# Side chains at a nanobody interface with a Streptomyces PTS EIIB protein

The target is a PTS EIIB type-1 domain-containing protein from Streptomyces.

Target sequence: MPALSGEQDPGPASGEPGPDALAILRGVGGRENVTRLTHCFVRLRFRLSDPDATDLDALRAHPLVAFAVWQADELHIAPRRDLFRLFAELREALGAAGTP

Starting nanobody, numbered sequentially along the chain: EVQLVESGGGVVQPGGSLRLSCAASGFFNSRPMQYWYRQAAGIERELIASIEEFVLVQYADSVKGRFTISRDNSENTMYLQMNSLRAEDTGLYYCVKLKTYMPVAHAMMEGNHWGQGTLVTVSS

Modelled complex:
Amino acid sequence: MPALSGEQDPGPASGEPGPDALAILRGVGGRENVTRLTHCFVRLRFRLSDPDATDLDALRAHPLVAFAVWQADELHIAPRRDLFRLFAELREALGAAGTP
Amino acid sequence: EVQLVESGGGVVQPGGSLRLSCAASGFFNSRPMQYWYRQAAGIERELIASIEEFVLVQYADSVKGRFTISRDNSENTMYLQMNSLRAEDTGLYYCVKLKTYMPVAHAMMEGNHWGQGTLVTVSS
């Protein structure tokens, strides 16, 4: 259960996403390519500005990724484990202070 | 309350086959959101196969082409056919079924119960 307090100081905060979350973010085309991130029980669900910026082969080769598939206009990535931790790390990496 | 019982595990040589079953007691509507996980020694449970209502059947790349998930609607039983088994397939296998209208993703996580699983041992 993440417990990041919202305001500690204006300075930098520790809590960088792990290398797995960063690899997924790179594979979907970077933080600027992600317009919405949601999840279900097993899948991360990405809506992307530019689907051609994805690297599906790299995502599928990643050891933590069980599968990655396009479903309509969303890219679905199912991690083998740790879905909710990865989701929390990805949300933090996206810096989305907007809509949870 | 729904209880899931996995069965069909056993000892098999490399290259062999097994068919696992997941029987549900209690009531499920026709619920295509079903999953298989496995747990090898020293590793957390890992997703290996899914069948979901609005998507095609999907497999982890490590088992794709060797494992097939299916369902017998008249018996409300899910199966995992495992062919061309390898030593790395050794582990405890679990099934999971979800209702389609669980209220929130977090509650879906907390509402899951893991059974004892069924052990698959691939050794010569």
């Amino acid at each position: 259960m993440p417990a990041l307090s919202g305001e500690q100081d204006p300075g930098p905060a520790s809590g960088e996403p792990g290398p797995d979350a960063l690899a997924i973010l790179r594979g979907v085309g970077g933080r600027e390519n992600v317009t919405r991130l949601t999840h279900c029980f097993v899948r991360l669900r990405f809506r992307l500005s530019d689907p051609d910026a994805t690297d599906l082969d790299a995502l599928r080769a990643h050891p933590l990724v069980a599968f990655a598939v396009w479903q309509a206009d969303e890219l679905h990535i199912a991690p083998r484990r740790d879905l909710f931790r990865l989701f929390a790390e990805l949300r933090e990496a996206l810096g989305a202070a907007g809509t949870p | 309350e729904v209880q899931l019982v996995e069965s069909g595990g056993g000892v098999v040589q490399p290259g062999g086959s097994l068919r696992l079953s997941c029987a549900a007691s209690g009531f499920f509507n026709s619920r295509p959101m079903q999953y298989w996980y496995r747990q090898a020694a020293g590793i957390e449970r890992e997703l290996i196969a899914s069948i979901e209502e609005f998507v095609l059947v999907q497999y982890a790349d490590s088992v794709k082409g060797r494992f097939t998930i299916s369902r017998d609607n008249s018996e409300n039983t899910m199966y995992l056919q495992m062919n061309s088994l390898r030593a790395e397939d050794t582990g405890l296998y679990y099934c999971v079924k979800l209702k389609t209208y669980m209220p929130v993703a977090h509650a879906m996580m907390e509402g899951n119960h893991w059974g004892q699983g069924t052990l698959v041992t691939v050794s010569s």

Every structure and binding outcome here comes from computation, and none has been measured.

## CDR2 and the surface around target R43

The first candidate makes the change V55->Y in CDR2, where valine rests against target R43 and Q71. In the prediction, it behaves as an improved binder, and it becomes the working design. Y55 keeps both contacts, reaches target H76 and forms a hydrogen bond with target R45. CDR3 also gains contacts, with binder A105 and M109 meeting target F41 and binder H106 meeting target F84. Tyrosine probably suits this site because its ring covers more surface than valine can, while its hydroxyl offers arginine a polar partner.

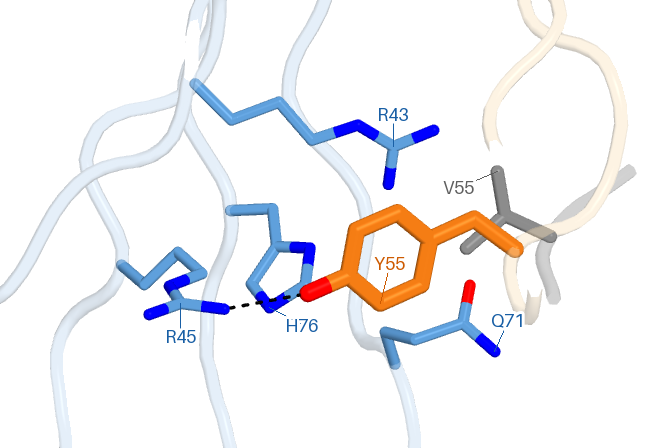
V55->Y beside target R43, R45, Q71 and H76, with the old side chain gray, the new one orange and target residues blue. Each close-up shows one of several predicted models, with close polar atoms joined by dashes; the description keeps to bonds found in a majority of the models.

Next comes E52->L, at a CDR2 glutamate that forms a salt bridge with target R43. As a variant of the working design, it is predicted to be a far weaker binder. No reliable bound arrangement emerges, so there are no new contacts to read. Leucine cannot pair with a positive charge, and losing that pairing is the likely cause.

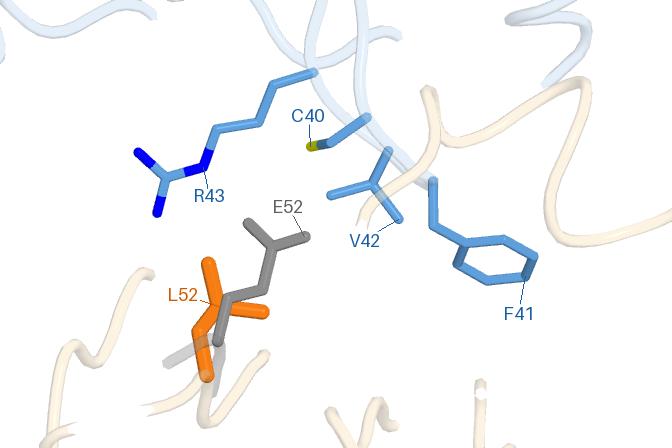
E52->L laid onto the earlier pose, with target C40, F41, V42 and R43.

Another candidate combines Y55->Q with A105->M in CDR3. The tyrosine contacts target R43, R45, Q71 and H76, and the alanine touches target F41. If these changes go ahead, the working design is expected to remain the better binder. Q55 holds no stable contact, and M105 only grazes target C40, F41 and F84. The missing ring is a plausible cause, although this pair alone cannot separate the two effects.

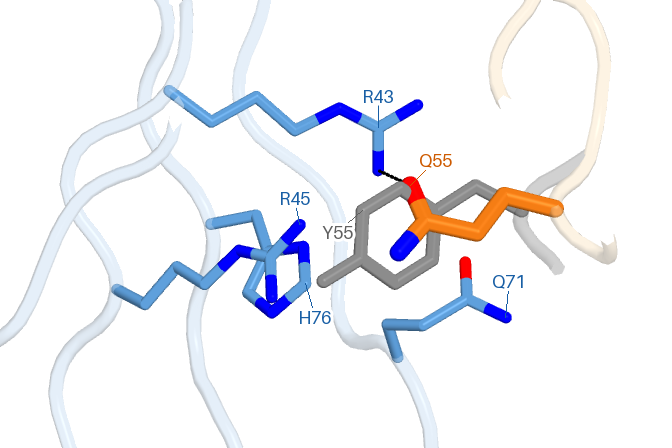
Y55->Q with target R43, R45, Q71 and H76.

Y55->N replaces the same tyrosine, with its packing and its hydrogen bond to target R45, by a short amide. This is one to drop, as it is predicted to bind far worse. N55 finds no lasting partner, though neighboring binder L56 now leans on target R43. Asparagine can form hydrogen bonds, but it seems to lack the reach and broad surface that make tyrosine useful here.

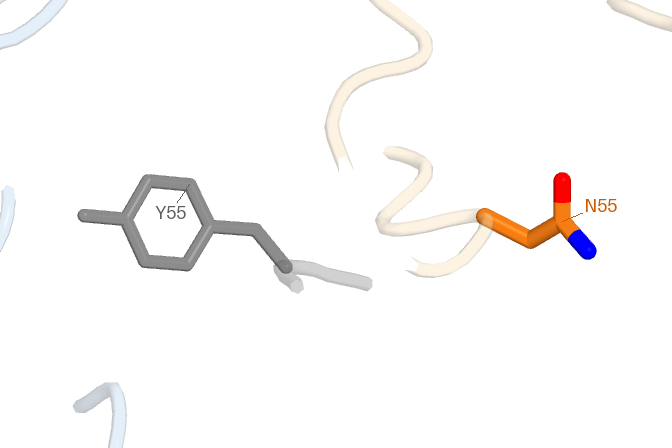
Y55->N with the old binder laid onto the new pose and no target residue near enough to draw.

E52->N and H106->I are tried together, altering the salt bridge to target R43 and the CDR3 contact with target F84. The variant is computed to bind far less strongly than the working design, and it cannot be placed on the target with confidence. The histidine change may contribute, but the result echoes E52->L and suggests that a neutral polar group cannot stand in for the charge.

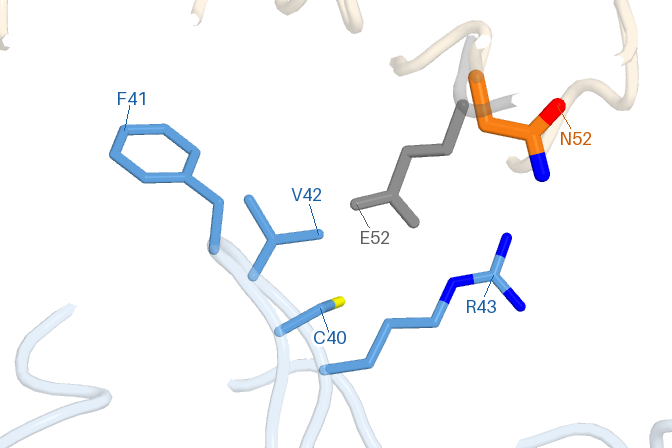
E52->N laid onto the earlier pose, with target C40, F41, V42 and R43.

## The strand bearing target F67

R31->Y changes a CDR1 residue with no stable target contact, and the accompanying Q58->N shortens a CDR2 glutamine that lies against target F67 and V69. The pair behaves as a severely compromised binder in the prediction, with no dependable pose. Asparagine is one carbon shorter and may fall short of that hydrophobic patch, but an effect of the new tyrosine cannot be excluded.

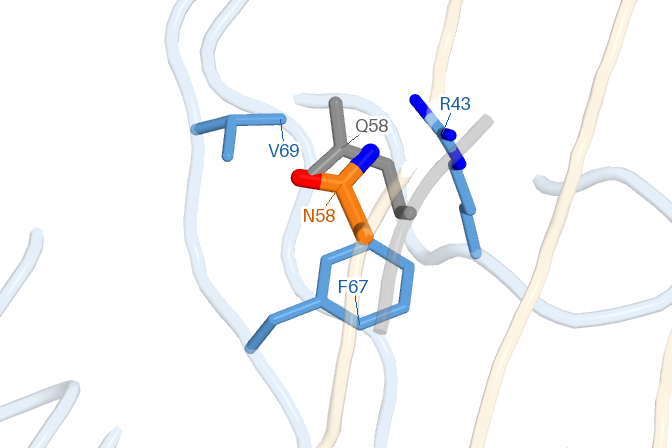
Q58->N with target R43, F67 and V69.

Q58->Y puts an aromatic ring in place of that glutamine on target F67 and V69. Relative to the working design, this is a much weaker predicted binder. Y58 contacts target A66 and F67 and forms a hydrogen bond with target R80, but the nanobody shifts. Binder V104 gains target C40, and binder H113 and W114 gain target F41. Meanwhile binder Y35 loses target F41, and binder E44 loses its packing and salt bridge with target R81. The ring probably fits only by displacing contacts worth more than those it adds.

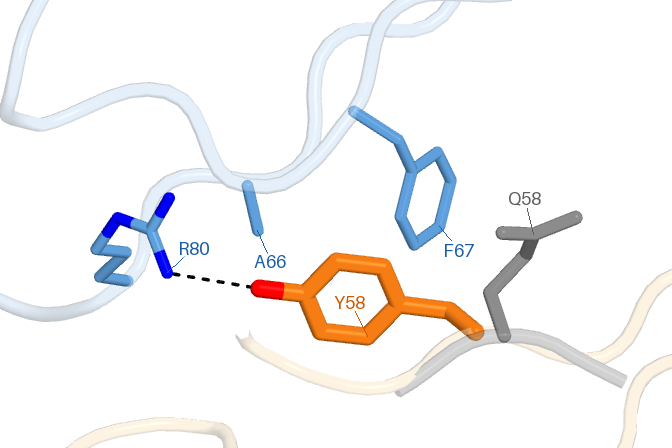
Q58->Y with the old binder laid onto the new pose, beside target A66, F67 and R80.

Q58->L comes paired with H106->P, so the residues facing target F67 and V69 and target F84 both change. Should this pair be adopted, the present working design is expected to be the better binder. Both new residues keep their predecessors' partners, while binder V104 takes over from A105 against target F41. These contacts do not explain the decline. Leucine's branching or proline's restriction of the loop could be responsible.

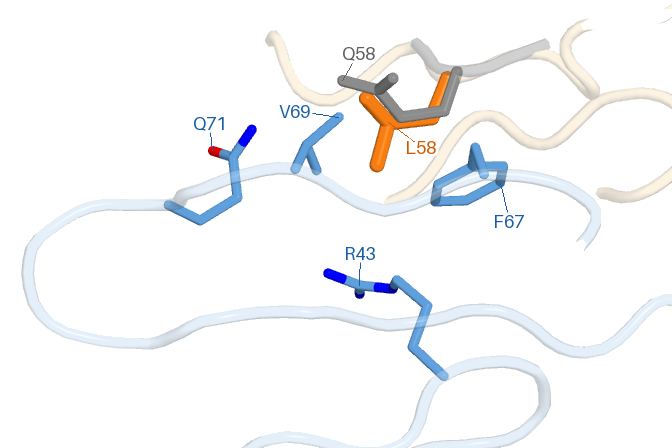
Q58->L with target R43, F67, V69 and Q71.

S50->Y enlarges a CDR2 serine that only brushes target R43 and F67. The candidate is discarded, with far worse predicted binding. It has no trustworthy pose to inspect, but crowding is a reasonable guess. A small residue with little contact does not necessarily have room beside it for a ring.

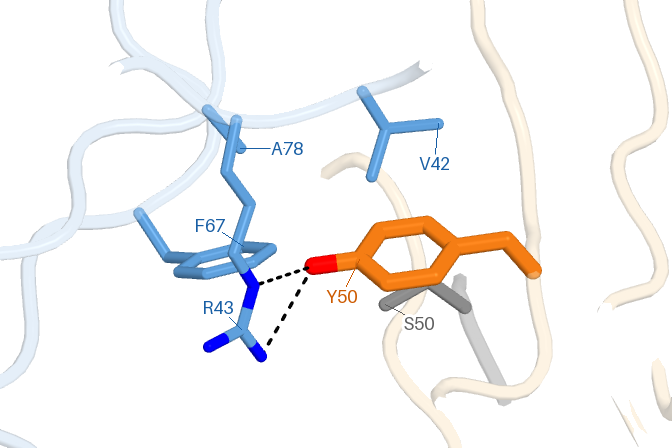
S50->Y with target V42, R43, F67 and A78.

## Contacts along CDR2 and CDR3

Y55->Q is now made alone, at the tyrosine that spans target R43, R45, Q71 and H76. Modelled binding is far weaker than that of the working design. Q55 again makes no steady contact, while binder L56 picks up target Q71. This isolates the substitution and supports the value of the ring. The earlier version with A105->M fares less badly, so that methionine may offer some compensation.

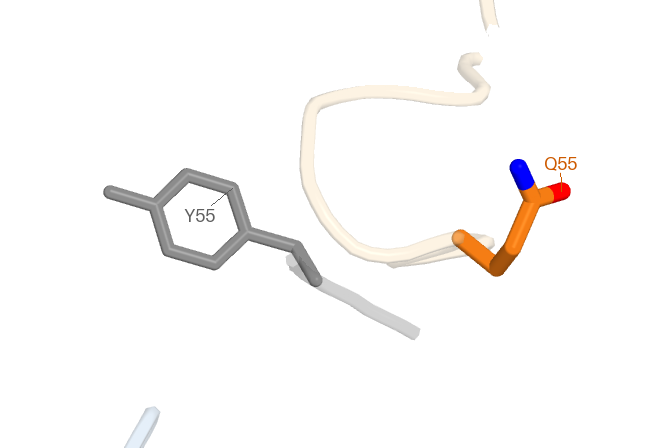
Y55->Q with the old binder laid onto the new pose and no target residue near enough to draw.

Y101->I changes a CDR3 tyrosine that has no consistent partner on the target. The variant behaves in the prediction as roughly equivalent to the working design and is not carried forward. I101 does settle against target C40, but this hydrophobic contact apparently adds too little to matter.

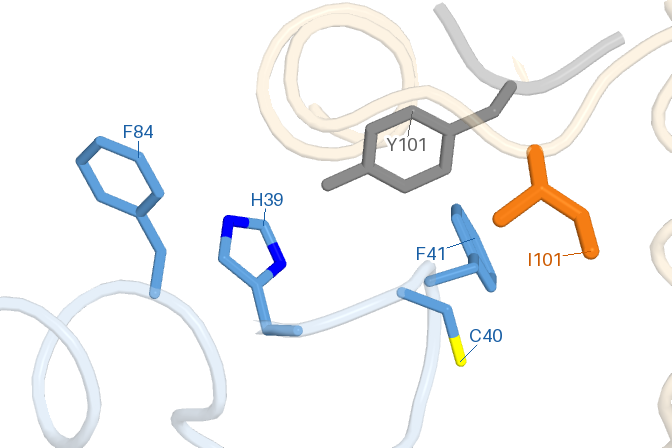
Y101->I with target H39, C40, F41 and F84.

Q58->V returns to the glutamine over target F67 and V69. This variant of the working design is computed to be a far weaker binder, and no convincing complex forms. Valine might seem a match for hydrophobic partners, but it is short and branches next to the backbone. Taken with asparagine, tyrosine and leucine, it suggests that the site prefers glutamine's slender, flexible shape.

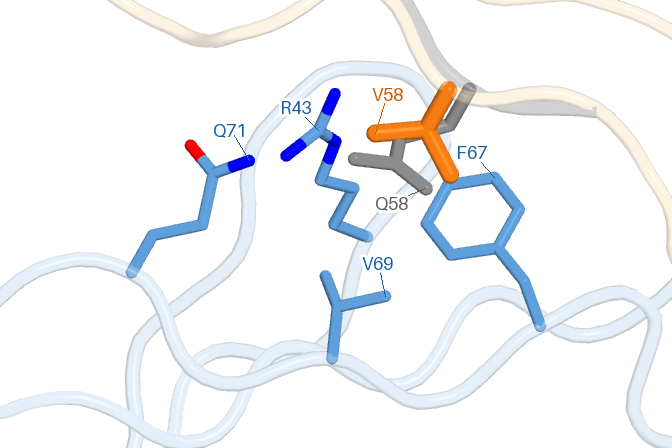
Q58->V with target R43, F67, V69 and Q71.

Y59->A trims a CDR2 tyrosine that skims target A66 and F67, while M109->Y replaces a CDR3 methionine lying against target F41 and F84. With both changes in place, the working design is predicted to be outperformed, and this candidate takes over. A59 just reaches target F67, and Y109 rests on target F84. The pose shifts, so that binder E52 adds a contact with target C40 and a salt bridge with target R45, and binder L56 meets target Q71. Binder Y55 loses its packing against target R43, Q71 and H76. The extra charge pairing may outweigh that loss, but neither change can be credited alone.

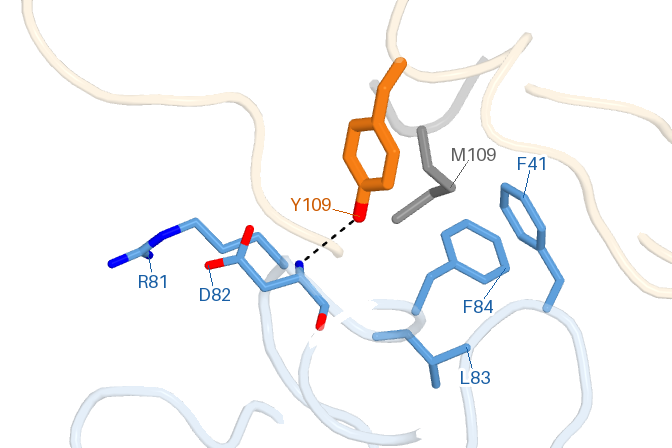
M109->Y with target F41, R81, D82, L83 and F84.

## The target loop from C40 to R43

Y35->M changes a CDR1 tyrosine that sits against target F41 and V42. It is dropped, since it is predicted to bind worse. M35 touches the same residues, so the contacts alone give no explanation. A flexible methionine may support the target's phenylalanine less well than a flat, rigid ring does.

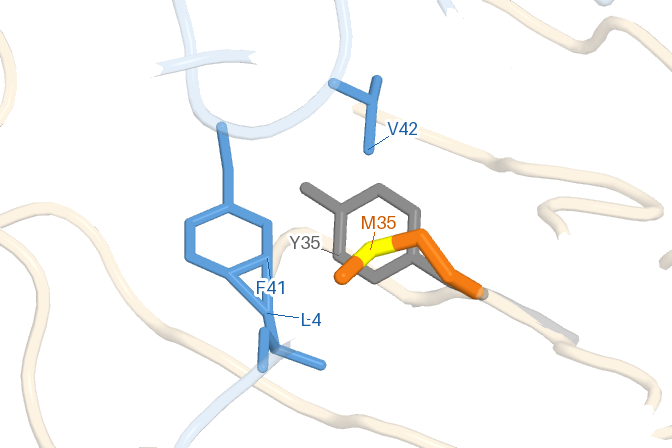
Y35->M with target L4, F41 and V42.

E52->L is next combined with L56->T in CDR2. The glutamate now touches target C40 and pairs with target R43 and R45, while the leucine contacts target Q71 and has a backbone hydrogen bond to target R43. The variant is expected to bind far less strongly than the working design, and its placement is uncertain. Threonine's share is unknown, but every candidate lacking E52 fares similarly, which points to the lost negative charge.

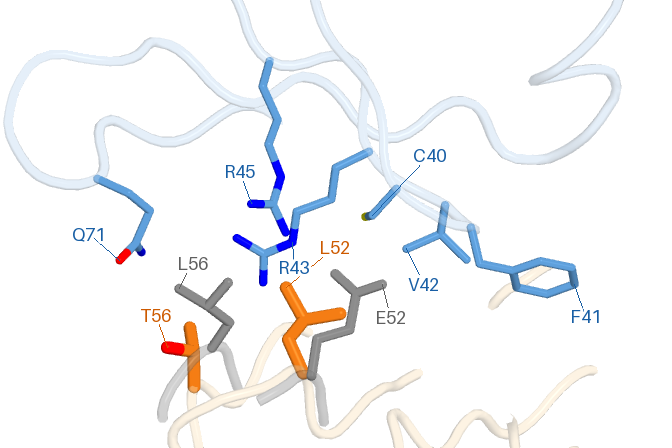
E52->L and L56->T laid onto the earlier pose, with target C40, F41, V42, R43, R45 and Q71.

Y35->Q and S50->D change the ring on target F41 and V42 and the serine lightly touching target V42, R43 and F67. This candidate is modelled as a badly compromised binder, without a credible pose. Aspartate might in principle pair with target R43, but any such benefit is not apparent. Lost aromatic packing, the cost of burying a charge, or both could account for the result.

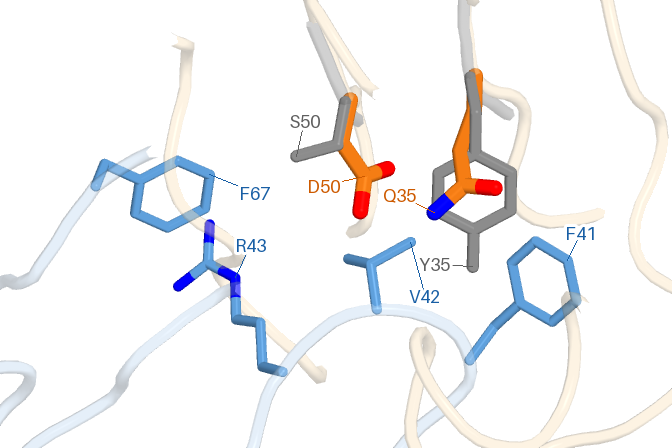
Y35->Q and S50->D laid onto the earlier pose, with target F41, V42, R43 and F67.

S50->Y is tried with A105->S. Both old residues make only glancing contacts, the serine with target V42, R43 and F67 and the alanine with target F84. Compared with the working design, this is a far weaker predicted binder. Y50 presses against target V42 and F67 and forms a hydrogen bond with target R43, while S105 has no steady partner. Binder E52 loses target C40 and R45, and binder L56 loses target Q71. Since S50->Y also does poorly alone, the likely explanation is that its bulk disturbs neighboring contacts.

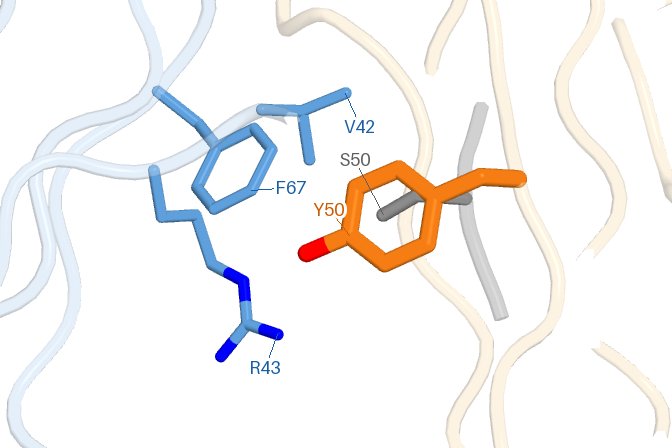
S50->Y with target V42, R43 and F67.

L56->K is paired with L98->V. The CDR2 leucine contacts target Q71 and makes a backbone hydrogen bond to target R43, and the CDR3 leucine lies against target F41. If both changes go ahead, the working design is expected to be surpassed, so both are kept. K56 only grazes target R43 and Q71, and V98 stays on target F41. Binder Y55 regains its packing against target R43 and Q71 and its hydrogen bond to target R45. In exchange, binder E52 gives up target C40 and R45, and binder D61 loses target F67. The gain may come from reseating Y55, though the two changes are not tested separately.

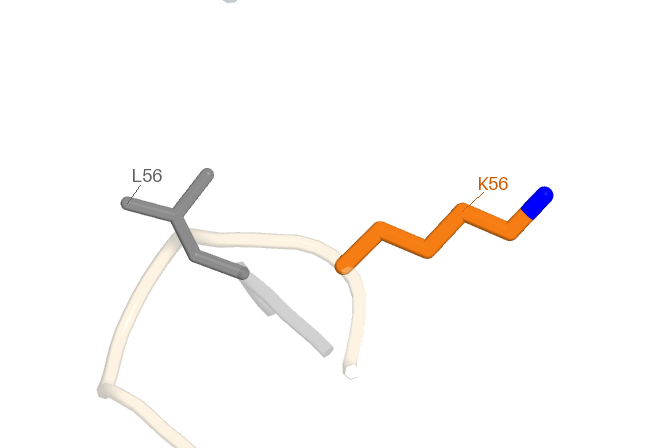
L56->K with the old binder laid onto the new pose and no target residue near enough to draw.

## The interface as a whole

The best design overall carries V55->Y, L56->K, Y59->A, L98->V and M109->Y. It is predicted to bind far better than the starting nanobody, and its interface is modelled with confidence.

Final sequence: EVQLVESGGGVVQPGGSLRLSCAASGFFNSRPMQYWYRQAAGIERELIASIEEFYKVQAADSVKGRFTISRDNSENTMYLQMNSLRAEDTGLYYCVKVKTYMPVAHAMYEGNHWGQGTLVTVSS

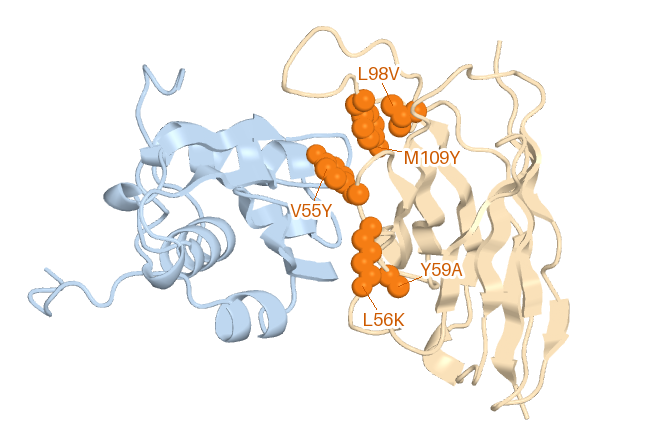
The whole final complex, with the target pale blue, the binder pale orange and side chains that differ from the start as orange spheres.

The predictions favor a binder that meets target R43 with a negative charge at position 52 and spans target R43, R45, Q71 and H76 with a tyrosine at 55. That tyrosine is the only improvement isolated as a single change. They also favor glutamine at binder position 58, over target F67 and V69, and a small residue such as serine at 50.

Around target F41, the favored design gathers aromatic and hydrophobic side chains: binder Y35, Y37, V96, V98 and Y109. At position 35, tyrosine does better than methionine despite having the same partners. Binder K56, A59, V98 and Y109 arrive in pairs, so their individual worth is unresolved.

The framework contributes contacts too, although no candidate changes these positions. Binder E44 and E46 form salt bridges with target R81 and R80 respectively, and binder L47 and D61 make backbone hydrogen bonds with target R80 and A66.

The predictions argue against neutralizing binder position 52, putting an amide at 55, placing a bulky ring at 50 or 58, shortening 58, or removing the ring at 35. They favor added contacts only when the interface as a whole benefits, since a new hydrogen bond can come at the expense of more useful interactions elsewhere.